# Designing a minibinder for a bacterial SRPBCC family protein

The binder covers a patch of this bacterial SRPBCC family protein where a glycine-rich loop with exposed hydrophobic side chains lies near a pair of glutamates. Every structure and binding outcome here comes from computation, and none has been measured.

Target sequence: MKHIYILFTICLTYNLGYTQMATAKEIAPNVSSKIKIKARVDTVWEYLLEFEKLSEFGSGIVSKSTTKGIGLGALRDVVFKDGTKRSEEVETVVPRFKKVGFKVLTPSKPFSRYYYSFQVNRANELECLVTLKSYYGLHNKKEKNQTKQKVEKELETLLKGLKKHFENQN

Starting binder, the first lead: SEIKELAKKVIEAMKRLLKEYKGSKNAAKAQKFLSDFIKQAASGKMNEDLIEIYFKRFERIIKQ

Predicted structure:
């Protein structure tokens, strides 16, 4: 019985190590933006898992956000200030990396597909770095540069709102 | 598994808190959250860190 335990442990450890060593092809985001926030990494991470809070920190561009469920597979409906609407599903929750991501279910023009993710990294004991990445496809490639600029502004506005939320609550 | 066993213990703790704080103005919201937590636990897509985060959020909701 001792030898079976040892073999199982070694096999499990080796398989985990091999999986981590296997090259996983990471797709580059179309847009990546980041901001340093004077708040603890865990505090910001936990807040981002309250999906309805998008209308709070994103109030610069979002007028309403409602959520059904928690965690992976939760649904979020977003109404923007310009009147456009977006339905999202939580597709990614990776607690070890403090990463959460949202898939747009029926993306509107110009997008053929749209996914975005937040990741929170420790900067120090009192600060964190929040990275926001968007991955999308376009129906019309001629709109590439214009669309990228619009997405960049959206991500920057969301991150500035997130920073303001935590730094103005003192 | 140990994660499923932990989630069951946390579900029972949430149920006890609902009884203890039955007069809370957020009791209905806390019951909805518990229902969502049970669904998420049954999916097998939780780890110890998430369970702790969700329990803390439940406590915040019910203890107002």
């Amino acid at each position: 019985m001792k030898h079976i335990y040892i073999l199982f442990t070694i096999c499990l450890t080796y398989n985990l190590g091999y999986t981590q060593m296997a090259t996983a092809k990471e797709i580059a985001p179309n847009v990546s933006s980041k901001i340093k926030i004077k708040a603890r990494v865990d505090t910001v991470w936990e807040y981002l898992l309250e999906f309805e809070k998008l209308s709070e920190f994103g109030s610069g561009i979002v007028s309403k956000s409602t959520t059904k469920g928690i965690g992976l597979g939760a649904l979020r409906d977003v109404v923007f200030k310009d009147g456009t609407k977006r339905s999202e599903e939580v597709e990614t929750v990776v607690p070890r990396f403090k990463k959460v991501g949202f898939k747009v279910l029926t993306p509107s023009k110009p997008f053929s597909r749209y996914y975005y993710s937040f990741q929170v990294n420790r900067a120090n004991e009192l600060e964190c770095l929040v990275t926001l990445k968007s991955y999308y496809g376009l129906h019309n490639k001629k709109e590439k540069n214009q669309t990228k600029q619009k997405v960049e502004k959206e991500l920057e506005t969301l991150l500035k709102g997130l920073k303001k939320h935590f730094e103005n609550q003192n | 598994s140990e994660i499923k066993e932990l989630a069951k213990k946390v579900i029972e703790a949430m149920k006890r808190l609902l009884k203890e704080y039955k007069g809370s103005k957020n009791a209905a919201k806390a019951q909805k959250f518990l229902s969502d937590f049970i669904k998420q636990a049954a999916s097998g897509k939780m780890n110890e860190d998430l369970i702790e985060i969700y329990f803390k959020r439940f406590e915040r909701i019910i203890k107002q």

The binder's second helix lies against the target's G69–L72 loop. Its third helix meets target L49, V93 and P95 and offers positive charges to target E46 and E50. Each candidate mutates the current lead, the best design so far.

## 1. K56R

Q: Is K56R predicted to bind the target worse than the current lead?

A: No, it is about equivalent, and the lead stands. Arginine preserves this third-helix lysine's salt bridge to target E46, so either positive side chain seems to serve. The pose shifts, and binder F37 reaches target I70.

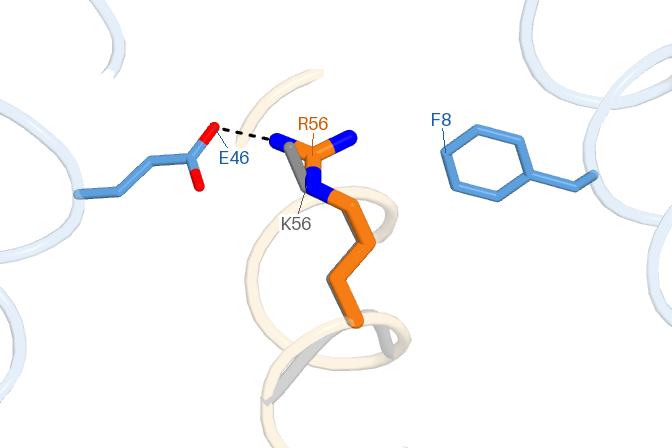
K56R near target F8 and E46, with the old side chain gray, the new one orange and target residues blue. The close-ups each come from a single predicted structure, whose polar contacts are dashed; the text goes by what most predictions agree on, which may be fewer bonds.

## 2. D49F

Q: Should D49F be considered a predicted gain-of-binding mutation?

A: No, it loses binding and is dropped. The third-helix aspartate has no steady contact, and phenylalanine only grazes target P95. The binder moves, gaining contacts with target I70 and G71, but its N47 leaves P95. The bulky ring may fit poorly here.

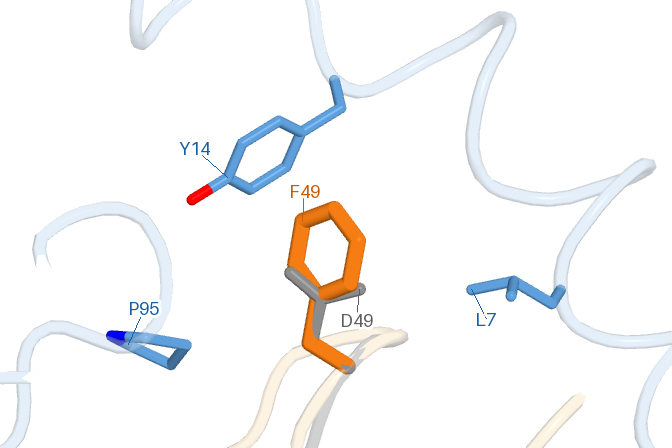
D49F with target L7, Y14 and P95.

## 3. N47S

Q: Is N47S a predicted downgrade from the current lead?

A: No, it is an upgrade and becomes the lead. In the binder's loop, asparagine rests against target P95, which the smaller serine merely brushes. Binder F37 gains contact with target I70, but it also does so in the earlier candidates, so that alone cannot explain the improvement.

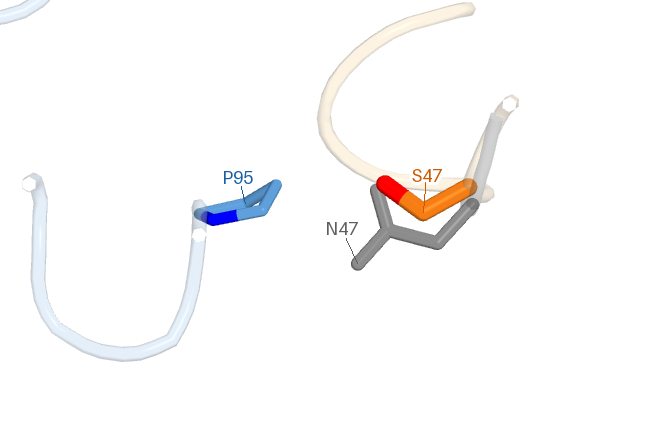
N47S beside target P95.

## 4. K45P

Q: Does predicted binding rise after K45P?

A: No, it falls, so lysine stays. Both residues lean on target L72 from the binder's loop, but with proline, binder Q40 loses its hydrogen bond to the target I70 backbone. Proline's rigidity may disturb the local fit.

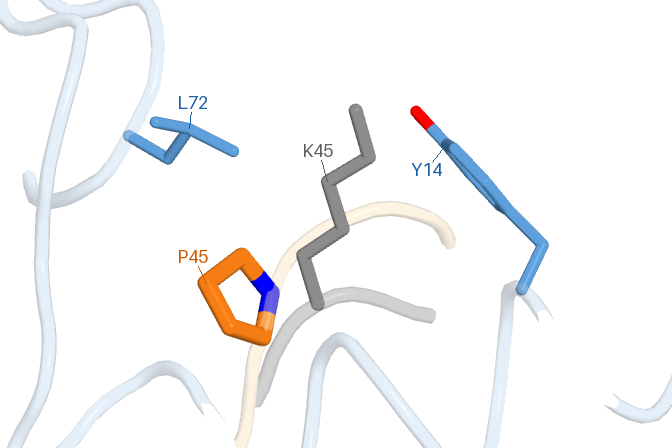
K45P with target Y14 and L72.

## 5. D36T

Q: Which way does predicted affinity move with D36T?

A: Sharply downward, and the mutation is discarded. The second-helix aspartate nestles against target G69 and I70, whereas the threonine candidate cannot be placed reliably. Threonine branches near the backbone, which may suit neither the helix nor this close approach.

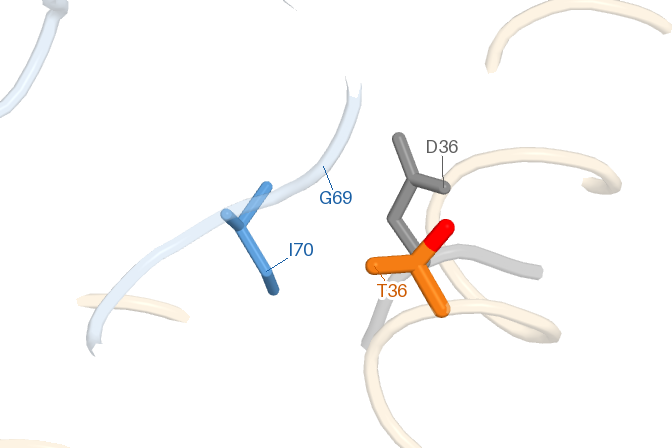
D36T beside target G69 and I70.

## 6. Q40F

Q: Is Q40F predicted to bind worse than the current lead?

A: Yes, far worse, so glutamine remains. From the second helix, it contacts target I70 and G71 and hydrogen-bonds to the backbone at I70 and L72. Phenylalanine touches the same stretch without those bonds, although binder Y54 gains one to target G71. The ring may be too bulky.

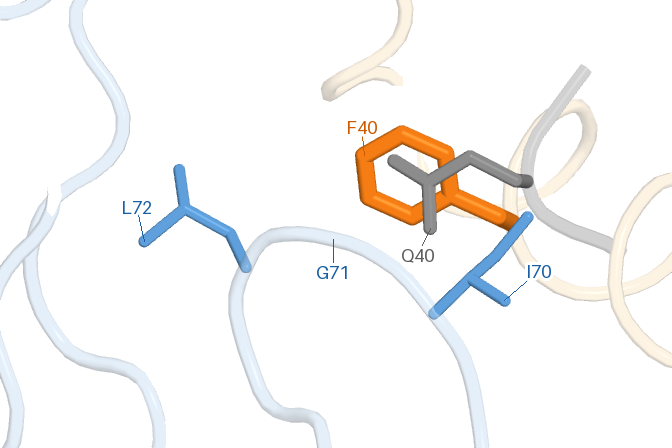
Q40F against target I70, G71 and L72.

## 7. Q40L

Q: Does Q40L count as a predicted gain of binding?

A: No, it is roughly neutral and is not adopted. Leucine keeps only the contact with target I70, so glutamine's hydrogen bonds appear replaceable. This suggests that phenylalanine's problem is its size or shape.

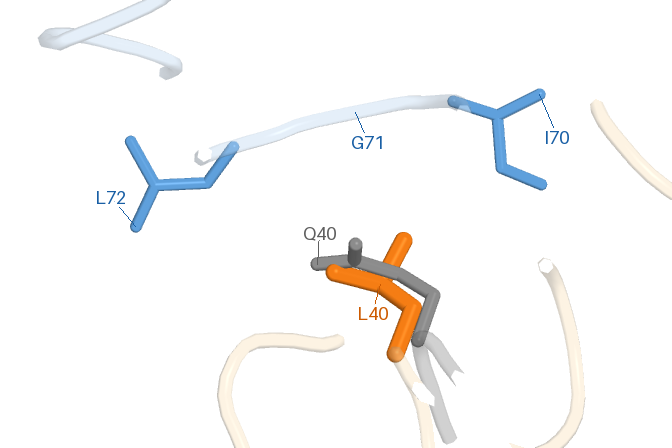
Q40L against target I70, G71 and L72.

## 8. K56E and R60H

Q: Should K56E with R60H be considered a downgrade in modelled binding?

A: Yes, a large one, and neither is kept. The original third-helix residues form salt bridges with target E46 and E50, respectively, while the candidate has no dependable placement. Glutamate probably repels E46, and histidine is short and mostly uncharged, but their effects cannot be separated.

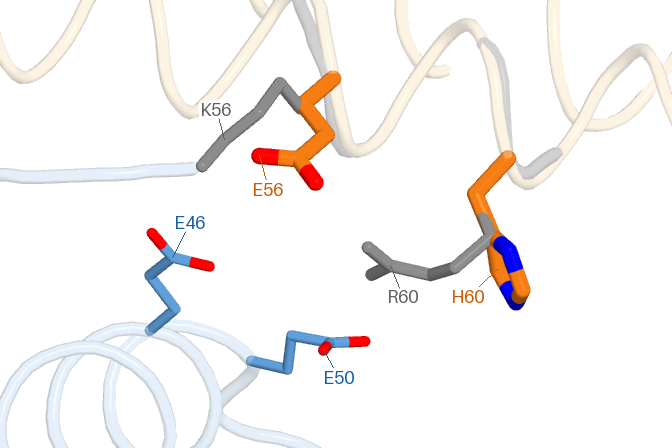
K56E and R60H laid onto the earlier pose, with target E46 and E50.

## 9. K45H

Q: Does computed binding rise after K45H?

A: Yes, it rises, and this candidate takes the lead. Histidine sits against target L72, as lysine does. Its flat, polar ring may suit that leucine better, though the unchanged contacts leave the reason open.

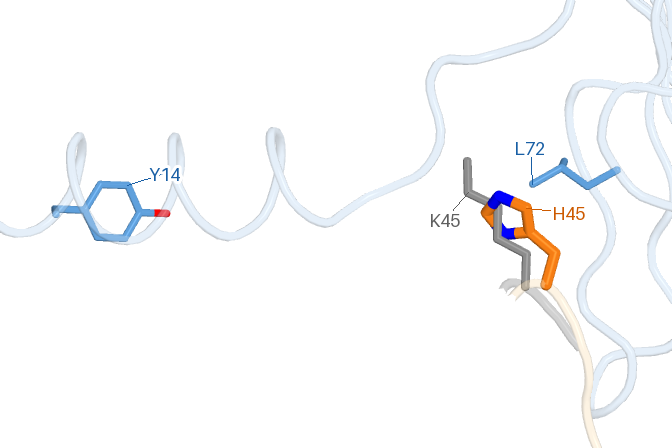
K45H with target Y14 and L72.

## 10. K56R

Q: Where does predicted affinity go with K56R, now alongside binder S47 and H45?

A: It stays about level, and lysine is retained. The salt bridge to target E46 again survives, suggesting that charge matters more than the group carrying it.

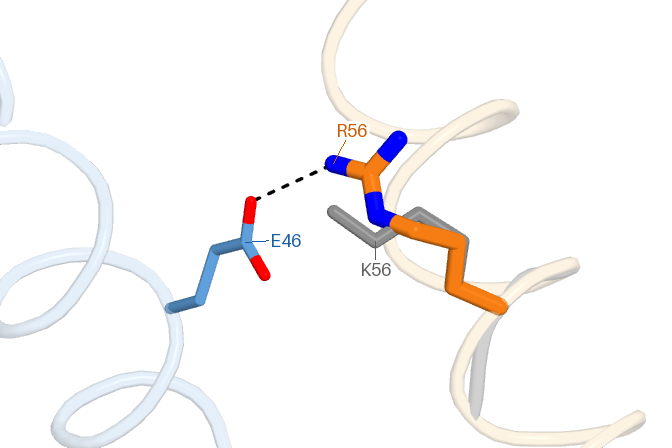
K56R beside target E46.

## 11. Q64N

Q: Is Q64N expected to bind worse than the current lead?

A: No, it is about equivalent, leaving the lead unchanged. Neither amide steadily contacts the target from the binder's C-terminus, so shortening this side chain probably matters little.

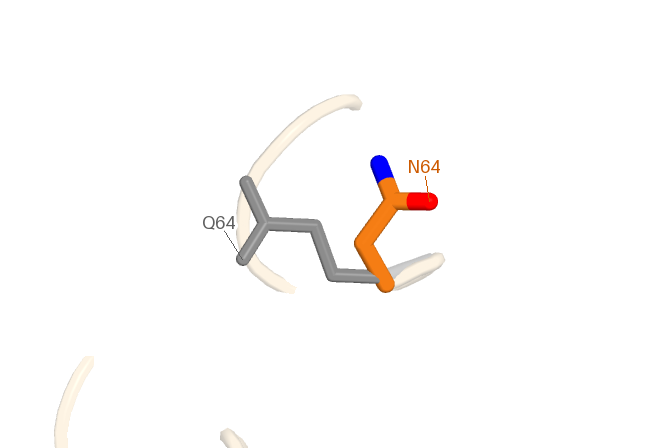
Q64N, with no target residue close enough to draw.

## 12. D49F

Q: Is D49F a predicted gain of binding in the current lead?

A: No, it loses heavily and is set aside. The aspartate now lightly touches target P95, while phenylalanine leaves the binder's position uncertain. A large hydrophobic ring seems unwelcome here in either background.

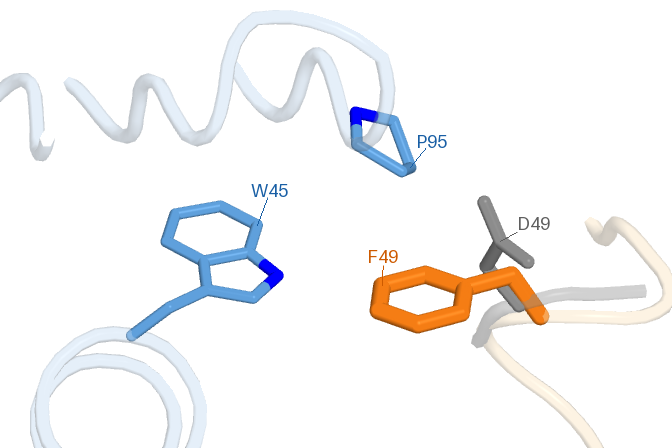
D49F near target W45 and P95.

## 13. D36Y and L50M

Q: Is D36Y with L50M a predicted downgrade?

A: Yes, a severe one, and both are dropped. Binder D36 lies against target G69 and I70, and third-helix L50 against target V93 and P95. The candidate yields no trustworthy arrangement. Tyrosine could crowd the target loop, or flexible methionine could fit less snugly, but neither is tested alone.

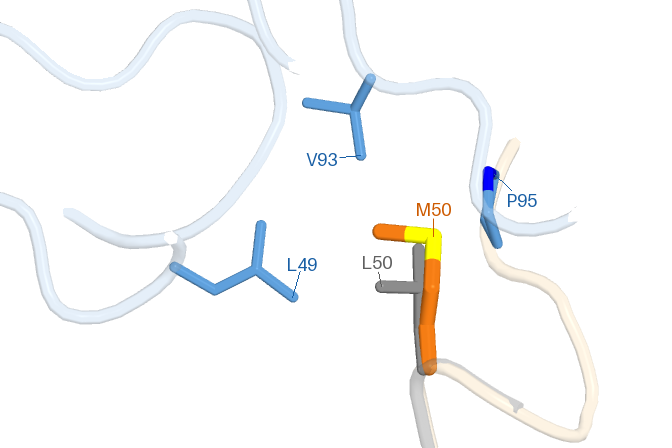
L50M laid onto the earlier pose, with target L49, V93 and P95.

## 14. Y54N and R57H

Q: Does predicted binding rise after Y54N with R57H?

A: No, it falls steeply, so the lead holds. On the third helix, Y54 covers target I70, while R57 contacts target E50 and hydrogen-bonds to the target L49 backbone. The candidate's placement is unreliable. Both replacements are shorter, and either might fail to reach its partner.

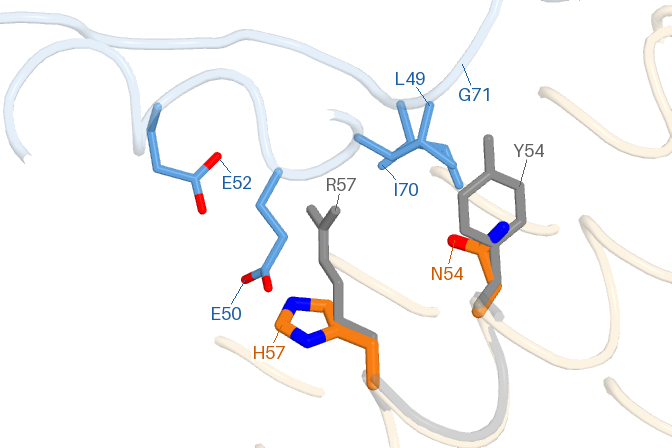
Y54N and R57H laid onto the earlier pose, with target L49, E50, E52, I70 and G71.

## 15. H45L

Q: Which direction does modelled affinity take with H45L?

A: Downward, so histidine stays. Its contact with target L72 dwindles to a light touch with leucine, and a new hydrogen bond from binder Y54 to the target G71 backbone does not compensate. Hydrophobicity alone seems insufficient in this loop position.

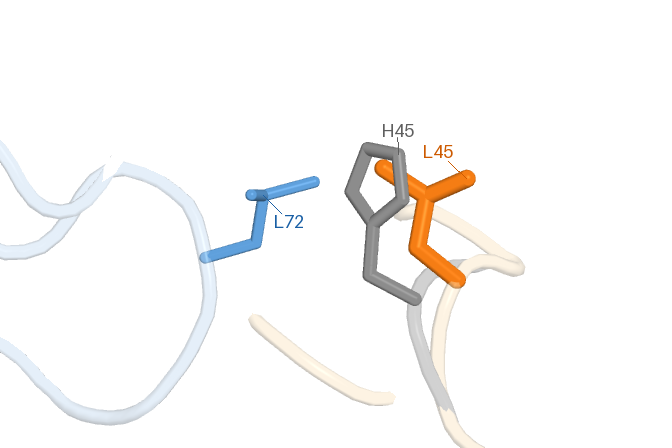
H45L beside target L72.

## 16. F37V and S43A

Q: Is F37V with S43A predicted to bind worse than the current lead?

A: No, it is better, and both second-helix mutations carry forward. Valine only skims target I70, where phenylalanine makes fuller contact, and position 43 has no steady contact either way. The pose shifts, with binder D49 now hydrogen-bonding to target W45 and resting on P95. Less bulk at 37 may allow this, or alanine may steady the helix, but neither can be credited alone.

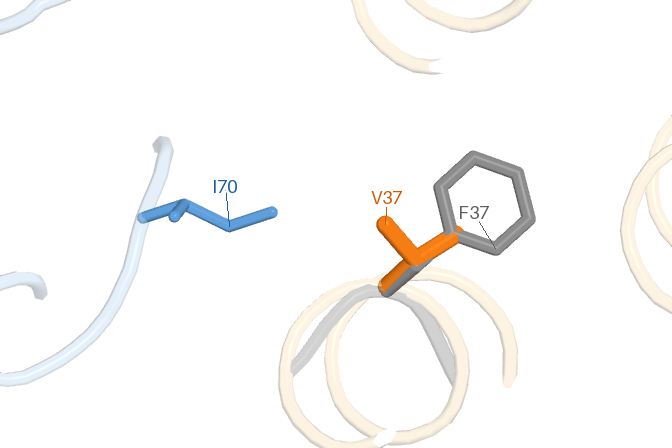
F37V beside target I70.

## 17. L6I

Q: Should L6I be considered a predicted gain of binding?

A: No, it is about neutral and is not kept. Neither of these similar hydrophobic residues holds a steady target contact from the binder's first helix.

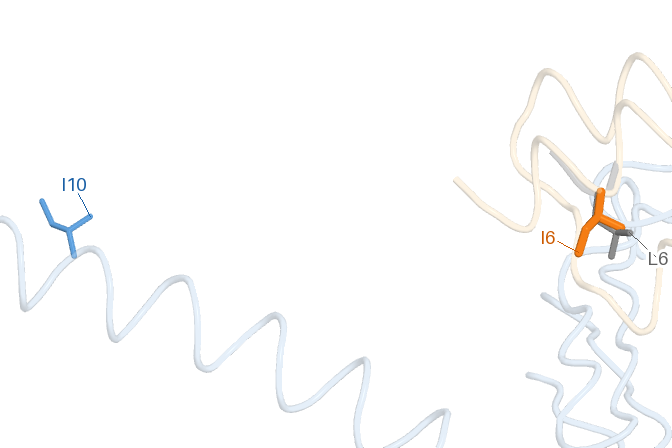
L6I near target I10.

## 18. Q40E

Q: Is Q40E a downgrade in predicted binding?

A: Yes, a downgrade, so glutamine stays. The pose shifts, and glutamate retains the contacts with target I70 and G71 and the L72 backbone hydrogen bond, but loses the bond to I70. Since leucine manages without that bond, the likelier cost is a negative charge against this hydrophobic loop.

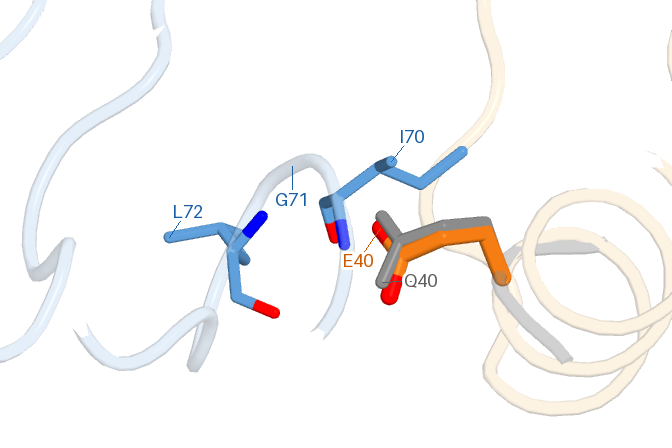
Q40E against target I70, G71 and L72.

## What this target wants

The best design is candidate 16, carrying F37V, S43A, K45H and N47S. It is predicted to bind far better than the start, with a confidently modelled interface.

Final sequence: SEIKELAKKVIEAMKRLLKEYKGSKNAAKAQKFLSDVIKQAAAGHMSEDLIEIYFKRFERIIKQ

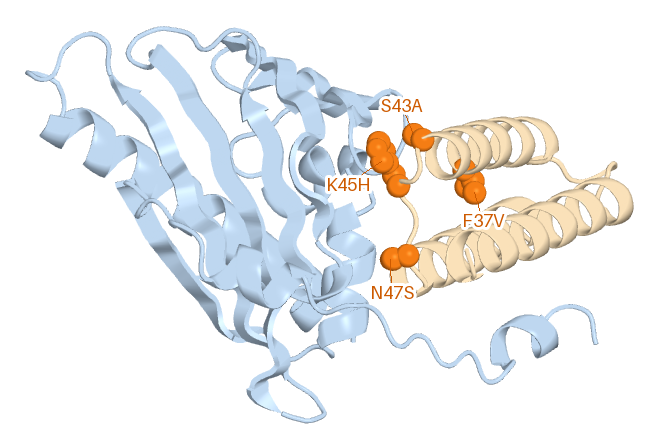
The final complex, with the target pale blue, the binder pale orange and side chains that differ from the start as orange spheres.

At the target's G69–L72 loop, the predictions favor aromatic binder F33 and Y54 around I70, compact D36, histidine at 45, and a medium-sized, uncharged glutamine or leucine at 40. Hydrophobic binder L50 and I53 cover target V93, P95 and L49, while binder D49 accepts a hydrogen bond from target W45. Near target E46 and E50, the favored design presents long, positive side chains: lysine or arginine at 56 and arginines at 57 and 60. Smaller residues are favored at binder 47 and, as a pair, at 37 and 43.

The predictions argue against phenylalanine at binder 40 or 49, glutamate at 40, threonine at 36, and proline or leucine at 45. They also disfavor the pairs K56E with R60H, D36Y with L50M, and Y54N with R57H, without showing which member of each does the harm.